Substitutions in a minibinder against a DUF6314 domain

A phenylalanine on one strand of the target, a DUF6314 domain-containing protein from Alphaproteobacteria, lies where the first helix and third strand of a 73-residue minibinder meet it. Every structure and outcome here comes from a model's prediction, and none from an experiment.

Target sequence: MTLPQDIAEFVGDWLLDRVIDDRLAGQKLRAEGGATLRRSESGLTYDEQVTLFMPGQPPFHGTRRYLWRPGPGGIAIHFEDGRFFHHLTLGQAEPGDHHDCPPDSYDARYDFGRWPLWRVRWSVNGPRKDYEMVTDFRRR

Starting binder: DLKDEILLAARYMSPGEPDTVVDNADAVQKAYEALKNAPTGRVKIRVSGDGQRVDIDIKKDGDELDIDIRVKP

Modelled complex:
Amino acid sequence: MTLPQDIAEFVGDWLLDRVIDDRLAGQKLRAEGGATLRRSESGLTYDEQVTLFMPGQPPFHGTRRYLWRPGPGGIAIHFEDGRFFHHLTLGQAEPGDHHDCPPDSYDARYDFGRWPLWRVRWSVNGPRKDYEMVTDFRRR
Amino acid sequence: DLKDEILLAARYMSPGEPDTVVDNADAVQKAYEALKNAPTGRVKIRVSGDGQRVDIDIKKDGDELDIDIRVKP
């Protein structure tokens, strides 16, 4: 079993497929698109472009940036403004982390068991949130 | 309802962030009302709060609707 050991192994273009199961809104939807991880001064810049297929609507287009920085045992993932988001531990097949944004909580679970195919699962819970977001990545 | 789906799409694009767009639904509602009955148009909405900004760019051309959502600091 091959696992990513270093942040540099993520560099490049990735295709993504995403499923969102929103239990409070009562909808399950798909997104698809790409993500590019490119070298920067302090690590990698993660840029995502997706098409969201919203129930009963034309497709929406979304974009998002994160900053990935090397850190002890893996990767510190930051929002675009530099605030810390969560840690991705490398060398494990299914690392996870937790992020609080009160009143909501965000739980990440990664899966590298089929690297370079990899998956991120977000489980999101709060007074007005109850959804799961699963993203599958493969090299372009 | 288009407004509701725009608010949810912004939420799904911003994991780990506050519900800034949901909490500012009035701005999205006004943009929706401005475009609903027009044959063409474009509205850009910026919602800001607590270190998060969401730009929503809605373009309408007849029956074609293009919605872009960008989450930024």
């Amino acid at each position: 079993m091959t696992l990513p050991q270093d942040i540099a192994e993520f560099v490049g273009d990735w295709l993504l497929d995403r499923v969102i199961d929103d239990r409070l809104a009562g909808q399950k939807l798909r997104a698809e698109g790409g993500a590019t991880l490119r070298r920067s001064e302090s690590g990698l810049t993660y840029d995502e472009q997706v098409t969201l297929f919203m129930p009963g609507q034309p497709p929406f287009h979304g974009t998002r940036r994160y900053l990935w920085r090397p850190g002890p045992g893996g990767i510190a993932i930051h929002f675009e403004d530099g605030r810390f988001f969560h840690h991705l531990t490398l060398g494990q097949a299914e690392p996870g982390d937790h992020h609080d944004c009160p009143p909501d909580s965000y739980d990440a679970r990664y899966d590298f068991g089929r690297w370079p195919l990899w998956r991120v699962r977000w489980s999101v819970n709060g007074p007005r949130k109850d959804y799961e977001m699963v993203t599958d990545f493969r090299r372009r | 309802d288009l407004k509701d789906e725009i608010l949810l799409a912004a939420r799904y694009m911003s994991p780990g962030e506050p519900d800034t767009v949901v909490d500012n639904a009035d701005a999205v509602q006004k943009a929706y009302e401005a475009l609903k009955n027009a044959p063409t148009g474009r509205v850009k909405i910026r919602v800001s709060g607590d270190g998060q900004r969401v730009d929503i760019d809605i373009k309408k051309d007849g029956d074609e609707l293009d919605i872009d959502i960008r989450v930024k600091p």

That phenylalanine is Phe60. Each mutant is compared with the parent, meaning the best design so far, and all substitutions are in the binder.

1. Leu2, in the first helix, rests against the target's Gln57 and Phe60. Does p.Leu2Gln improve predicted affinity? No, it drops. Glutamine only grazes Gln57 and leaves Phe60, while binder Glu5, Leu8 and Ala9 also lose contacts. A polar amide is probably a poor cover for the aromatic ring.

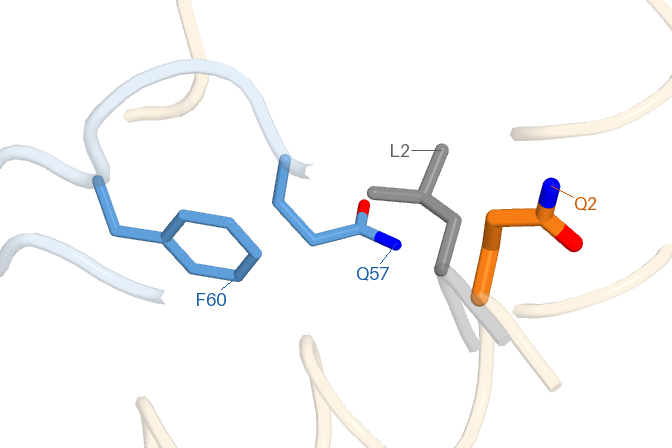
The p.Leu2Gln site by target Gln57 and Phe60, with the old side chain gray, the new one orange and target residues blue. These views use one predicted model apiece and draw its polar contacts as dashes; a bond that most other predictions lack is treated as absent in the text.

2. Could p.Leu2Lys, replacing the same leucine on target Gln57 and Phe60, boost binding? No, the prediction is weaker binding. Lysine packs against Gln57 and hydrogen-bonds to it, but also abandons Phe60, and the same helix contacts go. Both mutants suggest that nonpolar contact matters more here than a polar partner for Gln57.

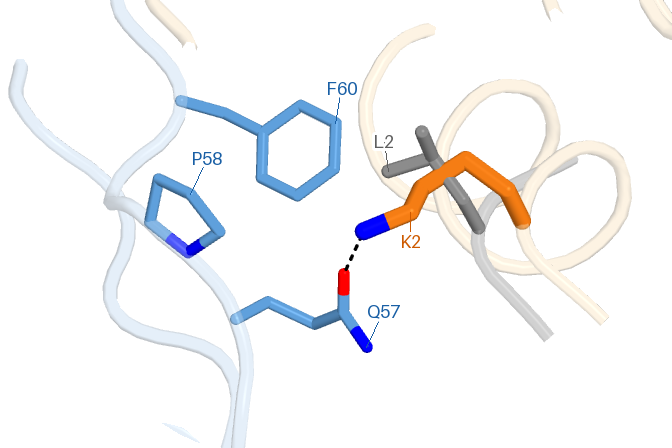
The p.Leu2Lys site with target Gln57, Pro58 and Phe60.

3. Leu65, in the third strand, lies on target Pro58, and Lys72, in the terminal loop, brushes target Glu80. What would you anticipate from p.Leu65Ile with p.Lys72Asp? A decline in predicted binding. Isoleucine keeps the Pro58 contact, but aspartate sits near the target's like-charged Asp81. Repulsion may outweigh a new salt bridge from binder Arg70 to Glu80, though neither substitution is tested alone.

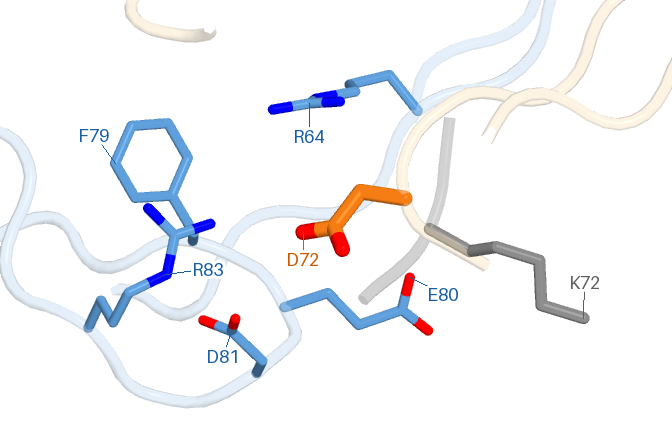
The p.Lys72Asp site with target Arg64, Phe79, Glu80, Asp81 and Arg83.

4. Leu8, in the first helix, packs against target Ala25. Would p.Leu8His be expected to raise or lower binding? Lower it, and by a wide margin. Histidine hardly reaches Ala25 or Gln27, and binder Leu2, Glu5 and Ala9 lose contacts too. The polar ring may seat the helix poorly, although these changes do not fully explain so large a fall.

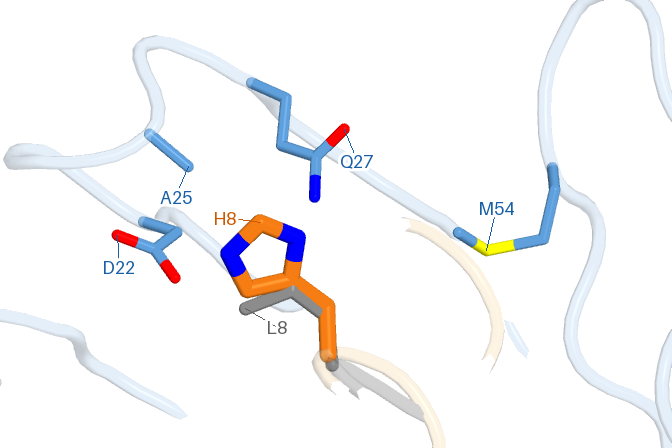
The p.Leu8His site with target Asp22, Ala25, Gln27 and Met54.

5. In the loop after the helix, Pro15 touches target Tyr106 and Val22 skims target Arg128. Do p.Pro15Leu and p.Val22Glu together improve predicted affinity? Yes, and this mutant becomes the parent. Leucine reaches into the target's aromatic cluster of Phe85, Tyr106 and Trp122, and its backbone hydrogen-bonds to Arg64. Glutamate forms a salt bridge with Arg128. Better pocket filling and charge pairing could both contribute.

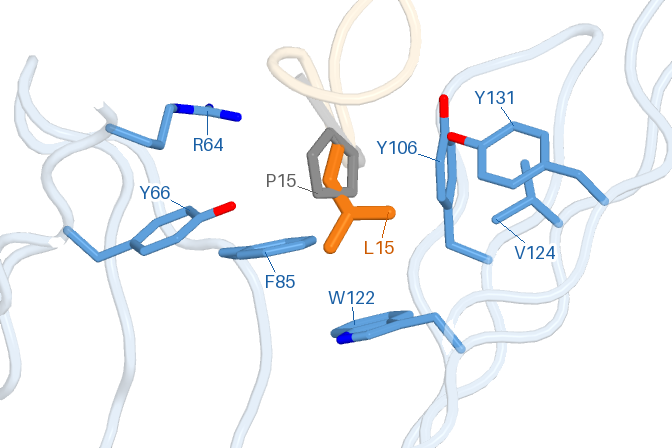
The p.Pro15Leu site with target Arg64, Phe85, Tyr106 and Trp122 among its neighbors.

6. Helix residue Arg11 hydrogen-bonds to the backbone of target Arg128 and lies along Lys129 and Tyr131. Loop residue Glu17 forms salt bridges with target Arg64 and Arg83 and touches Phe79. Could p.Arg11Phe with p.Glu17Val boost binding? No, predicted binding falls sharply. Phenylalanine stays on Lys129 and makes a backbone hydrogen bond with Tyr131, but loses the bond to Arg128. Valine keeps only backbone hydrogen bonds. Giving up the salt bridges and Phe79 together may be costly, but the loss could equally arise at position 11.

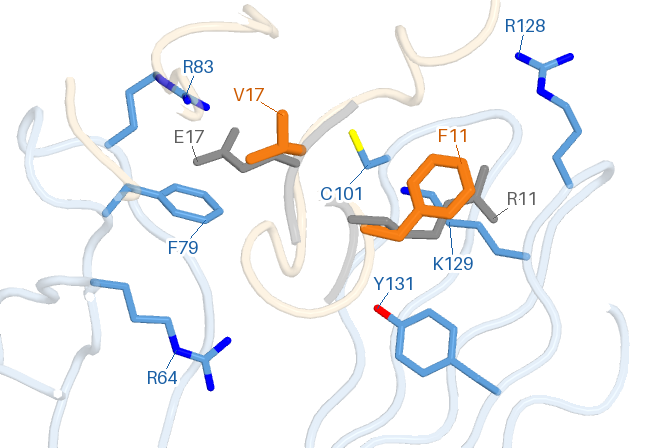
The p.Arg11Phe and p.Glu17Val sites with target Arg64, Phe79, Arg83, Arg128, Lys129 and Tyr131.

7. Leu15 occupies the target's aromatic cluster, and the backbone of Gly16 hydrogen-bonds to target His99. What should follow from p.Leu15Phe with p.Gly16Trp? The model predicts a decline. Phenylalanine extends its reach to Phe79 and Met133, but tryptophan loses the His99 bond and makes only glancing contact with Cys101 and Tyr106. Binder Glu17 also parts from Arg64 and Phe79. The added bulk may distort a loop that relies on glycine's flexibility.

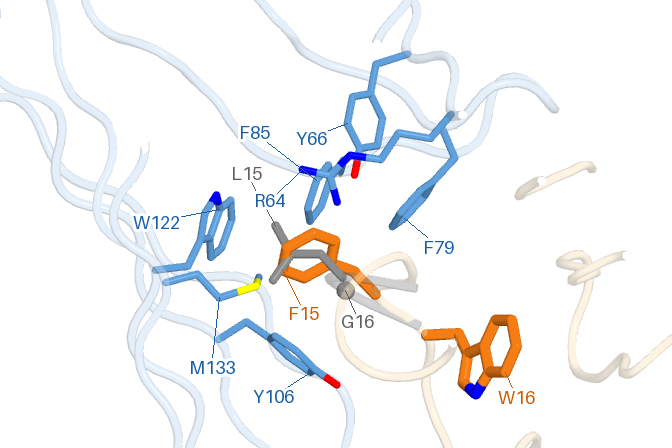
The p.Leu15Phe and p.Gly16Trp sites with target Phe79, Phe85, Tyr106, Trp122 and Met133.

8. In the third strand, Ile69 pairs through its backbone with target His61 and Thr63, and Val71 leans on target Arg64. Would p.Ile69Leu with p.Val71Glu be expected to raise or lower binding? Lower it, most likely. The pairing survives, leucine adds contact with Phe60, and glutamate makes a backbone bond with Thr63, though no salt bridge with Arg64. These contacts do not explain the drop. Losing two beta-branched residues, which favor strands, might.

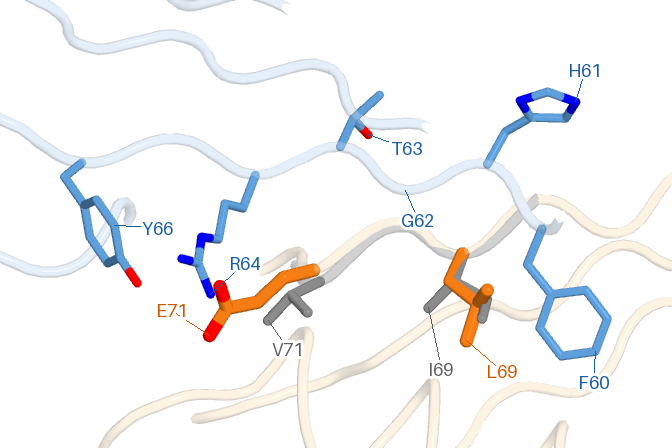
The p.Ile69Leu and p.Val71Glu sites along target residues Phe60 to Arg64, with Tyr66.

9. Glu17 bridges target Arg64 and Arg83 and touches Phe79, while Ile67, in the third strand, packs on target Phe60 and pairs with His61. Do p.Glu17Leu and p.Ile67Val improve predicted affinity? Yes, and both pass into the new parent. Leucine gives up the salt bridges but keeps Phe79, which valine at position 17 failed to do. Val67 preserves isoleucine's contacts with a smaller side chain. The salt bridges appear dispensable, but the gain cannot be assigned to either substitution.

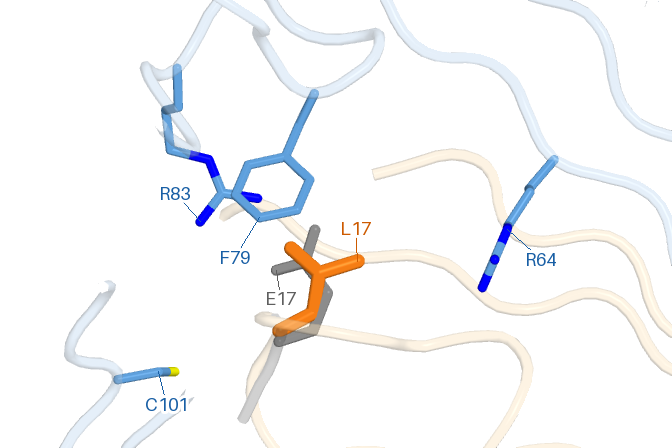
The p.Glu17Leu site with target Arg64, Phe79, Arg83 and Cys101.

10. Leu65 still lies on target Pro58. Could p.Leu65Glu boost binding? No, the model expects it to reduce binding. Glutamate scarcely meets the proline, and nothing else at the interface changes. A carboxylate probably offers little to this nonpolar ring.

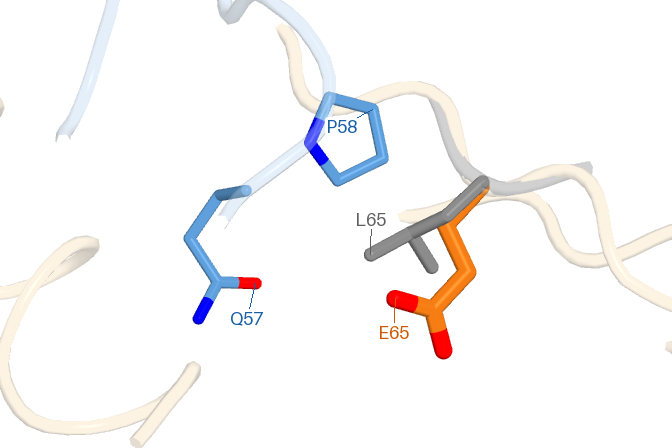
The p.Leu65Glu site with target Gln57 and Pro58.

11. Helix residue Tyr12 packs among target Ile20, Asp22, Leu29 and Tyr131 and hydrogen-bonds to Asp22 and Gln27, while Gly16 bonds to target His99. What would you anticipate from p.Tyr12Val with p.Gly16Trp? A steep decline in predicted binding. The model cannot place this mutant reliably, so its contacts are unknown. The earlier mutant carrying Trp16 fared less badly, which hints that removing tyrosine's ring and hydroxyl does much of the harm.

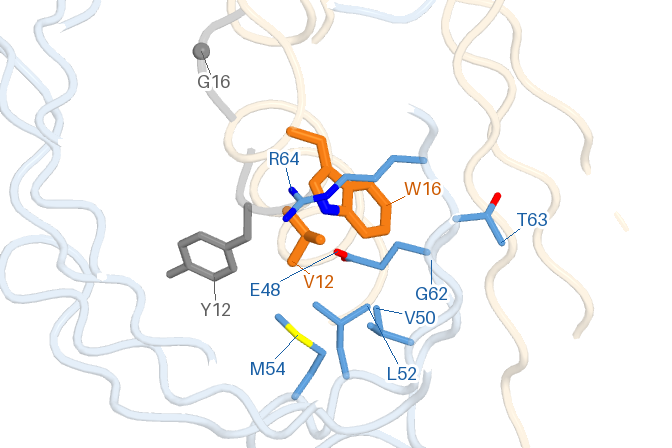
The p.Tyr12Val and p.Gly16Trp mutant laid onto the parent's pose, with target Glu48, Val50, Leu52, Met54 and Gly62 to Arg64.

12. Val67 sits on target Phe60 and pairs with His61. Would p.Val67Leu be expected to raise or lower binding? Lower it, in all likelihood. Leucine keeps both contacts, but binder Ala9 leaves target Met54, Tyr12 loses its bond to Gln27, and Met13 leaves Leu52. A longer side chain without beta branching may nudge the neighboring helix out of place.

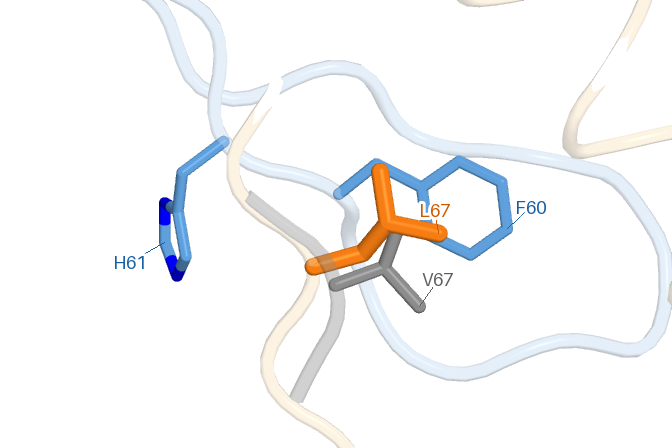
The p.Val67Leu site with target Phe60 and His61.

13. Ile6, in the helix, touches target Phe60, and Leu15 contacts target Phe85, Tyr106 and Trp122. Does p.Ile6Leu with the reversion p.Leu15Pro improve predicted affinity? No, it drops. Leu6 still meets Phe60, whereas proline touches Arg64 and Tyr106 but falls short of Phe85 and Trp122. This fits the idea that the cluster rewards leucine's reach, although position 6 may share in the loss.

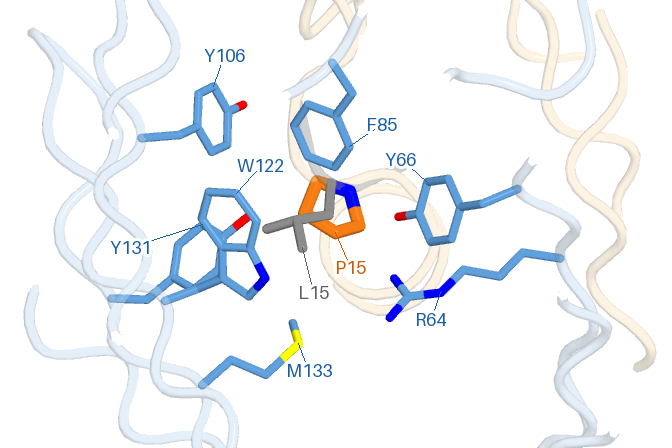
The p.Leu15Pro site with target Arg64, Phe85, Tyr106 and Trp122 among its neighbors.

14. Tyr12 holds its packing and hydrogen bonds around target Asp22, and its helix neighbor Met13 spreads over target Val50, Leu52 and Gly62 to Arg64. Could p.Tyr12Ile with p.Met13Tyr boost binding? No, weaker binding is predicted. Isoleucine packs only on Ile20 and loses the hydrogen bonds to Asp22 and Gln27. Tyr13 touches just Gly62, bonding to its backbone. Neither side chain seems to fill the space its predecessor did.

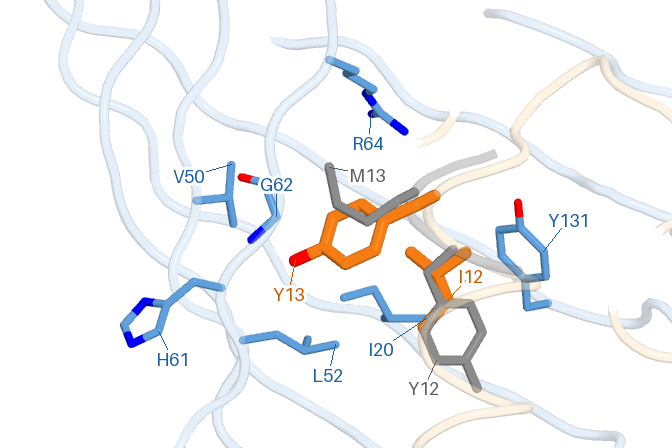
The p.Tyr12Ile and p.Met13Tyr sites with target Ile20, Val50, Leu52, Gly62, Arg64 and Tyr131.

15. Helix residue Glu5 lies against target Met54, Gln57 and Phe60, and Leu17 against target Phe79. What should follow from p.Glu5Gln with p.Leu17Asp? Essentially no change in predicted binding, so the parent stays. Glutamine keeps the packing and hydrogen-bonds to Gln27. Aspartate trades Phe79 for salt bridges with Arg64 and Arg83. Position 17 may be served by either kind of contact, unless the two substitutions offset each other.

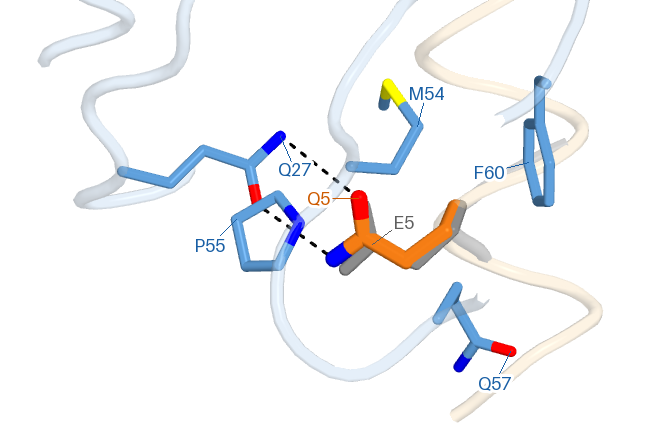
The p.Glu5Gln site with target Gln27, Met54, Pro55, Gln57 and Phe60.

16. Gln52, in the second strand, only brushes target Arg83. Would p.Gln52Asn be expected to raise or lower binding? Raise it, most likely, and the substitution is kept. Asparagine has no lasting contact with the target. Elsewhere, binder Glu22 regains its salt bridge with Arg128 and Pro73 settles on Asp81, although binder Arg11 nears the like-charged Arg128. Any benefit is probably indirect, since contacts at position 52 do not account for it.

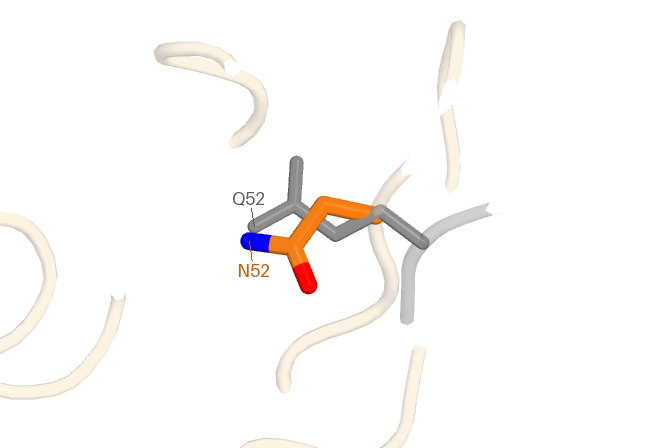
The p.Gln52Asn site, with no target residue near enough to be drawn.

This last mutant is the best design overall and is predicted to bind far better than the start, with a confidently modelled interface. It carries p.Pro15Leu, p.Glu17Leu, p.Val22Glu, p.Gln52Asn and p.Ile67Val.

Final binder: DLKDEILLAARYMSLGLPDTVEDNADAVQKAYEALKNAPTGRVKIRVSGDGNRVDIDIKKDGDELDVDIRVKP

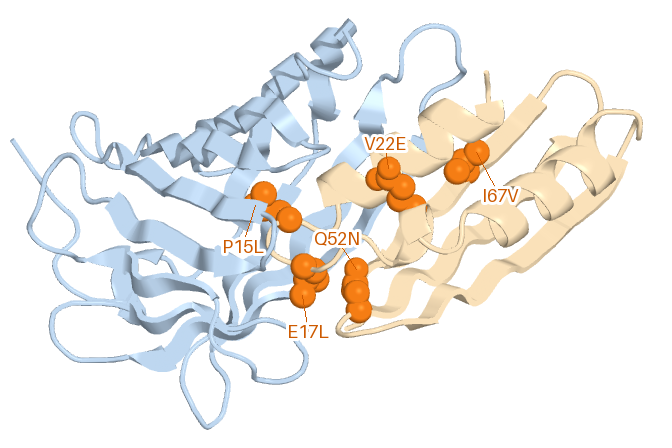
The final complex, with the target pale blue, the binder pale orange and side chains that differ from the start as orange spheres.

For this target, the predictions favor a helix and a strand that together cover Phe60. On the helix, they favor leucine over the polar residues tried at positions 2 and 8, tyrosine at 12 to combine packing with hydrogen bonds to target Asp22 and Gln27, and methionine at 13 over target Val50 and Leu52. On the strand, they favor leucine at 65 against target Pro58, then beta-branched residues at 67, 69 and 71, whose backbones pair with target His61 and Thr63.

In the loop, the favored designs have leucine at 15 in the target's aromatic cluster, glycine at 16, and acidic residues facing target Arg128. Position 17 appears to accept either leucine on target Phe79 or an acid reaching Arg64 and Arg83. Arginine at 11 and asparagine at 52 are worth keeping, though the reasons are less clear. The predictions disfavor polar replacements on the nonpolar patches, leucine at 67 and, with less certainty because they came in pairs, a smaller residue at 12, tryptophan at 16 and an acid at 72 beside target Asp81.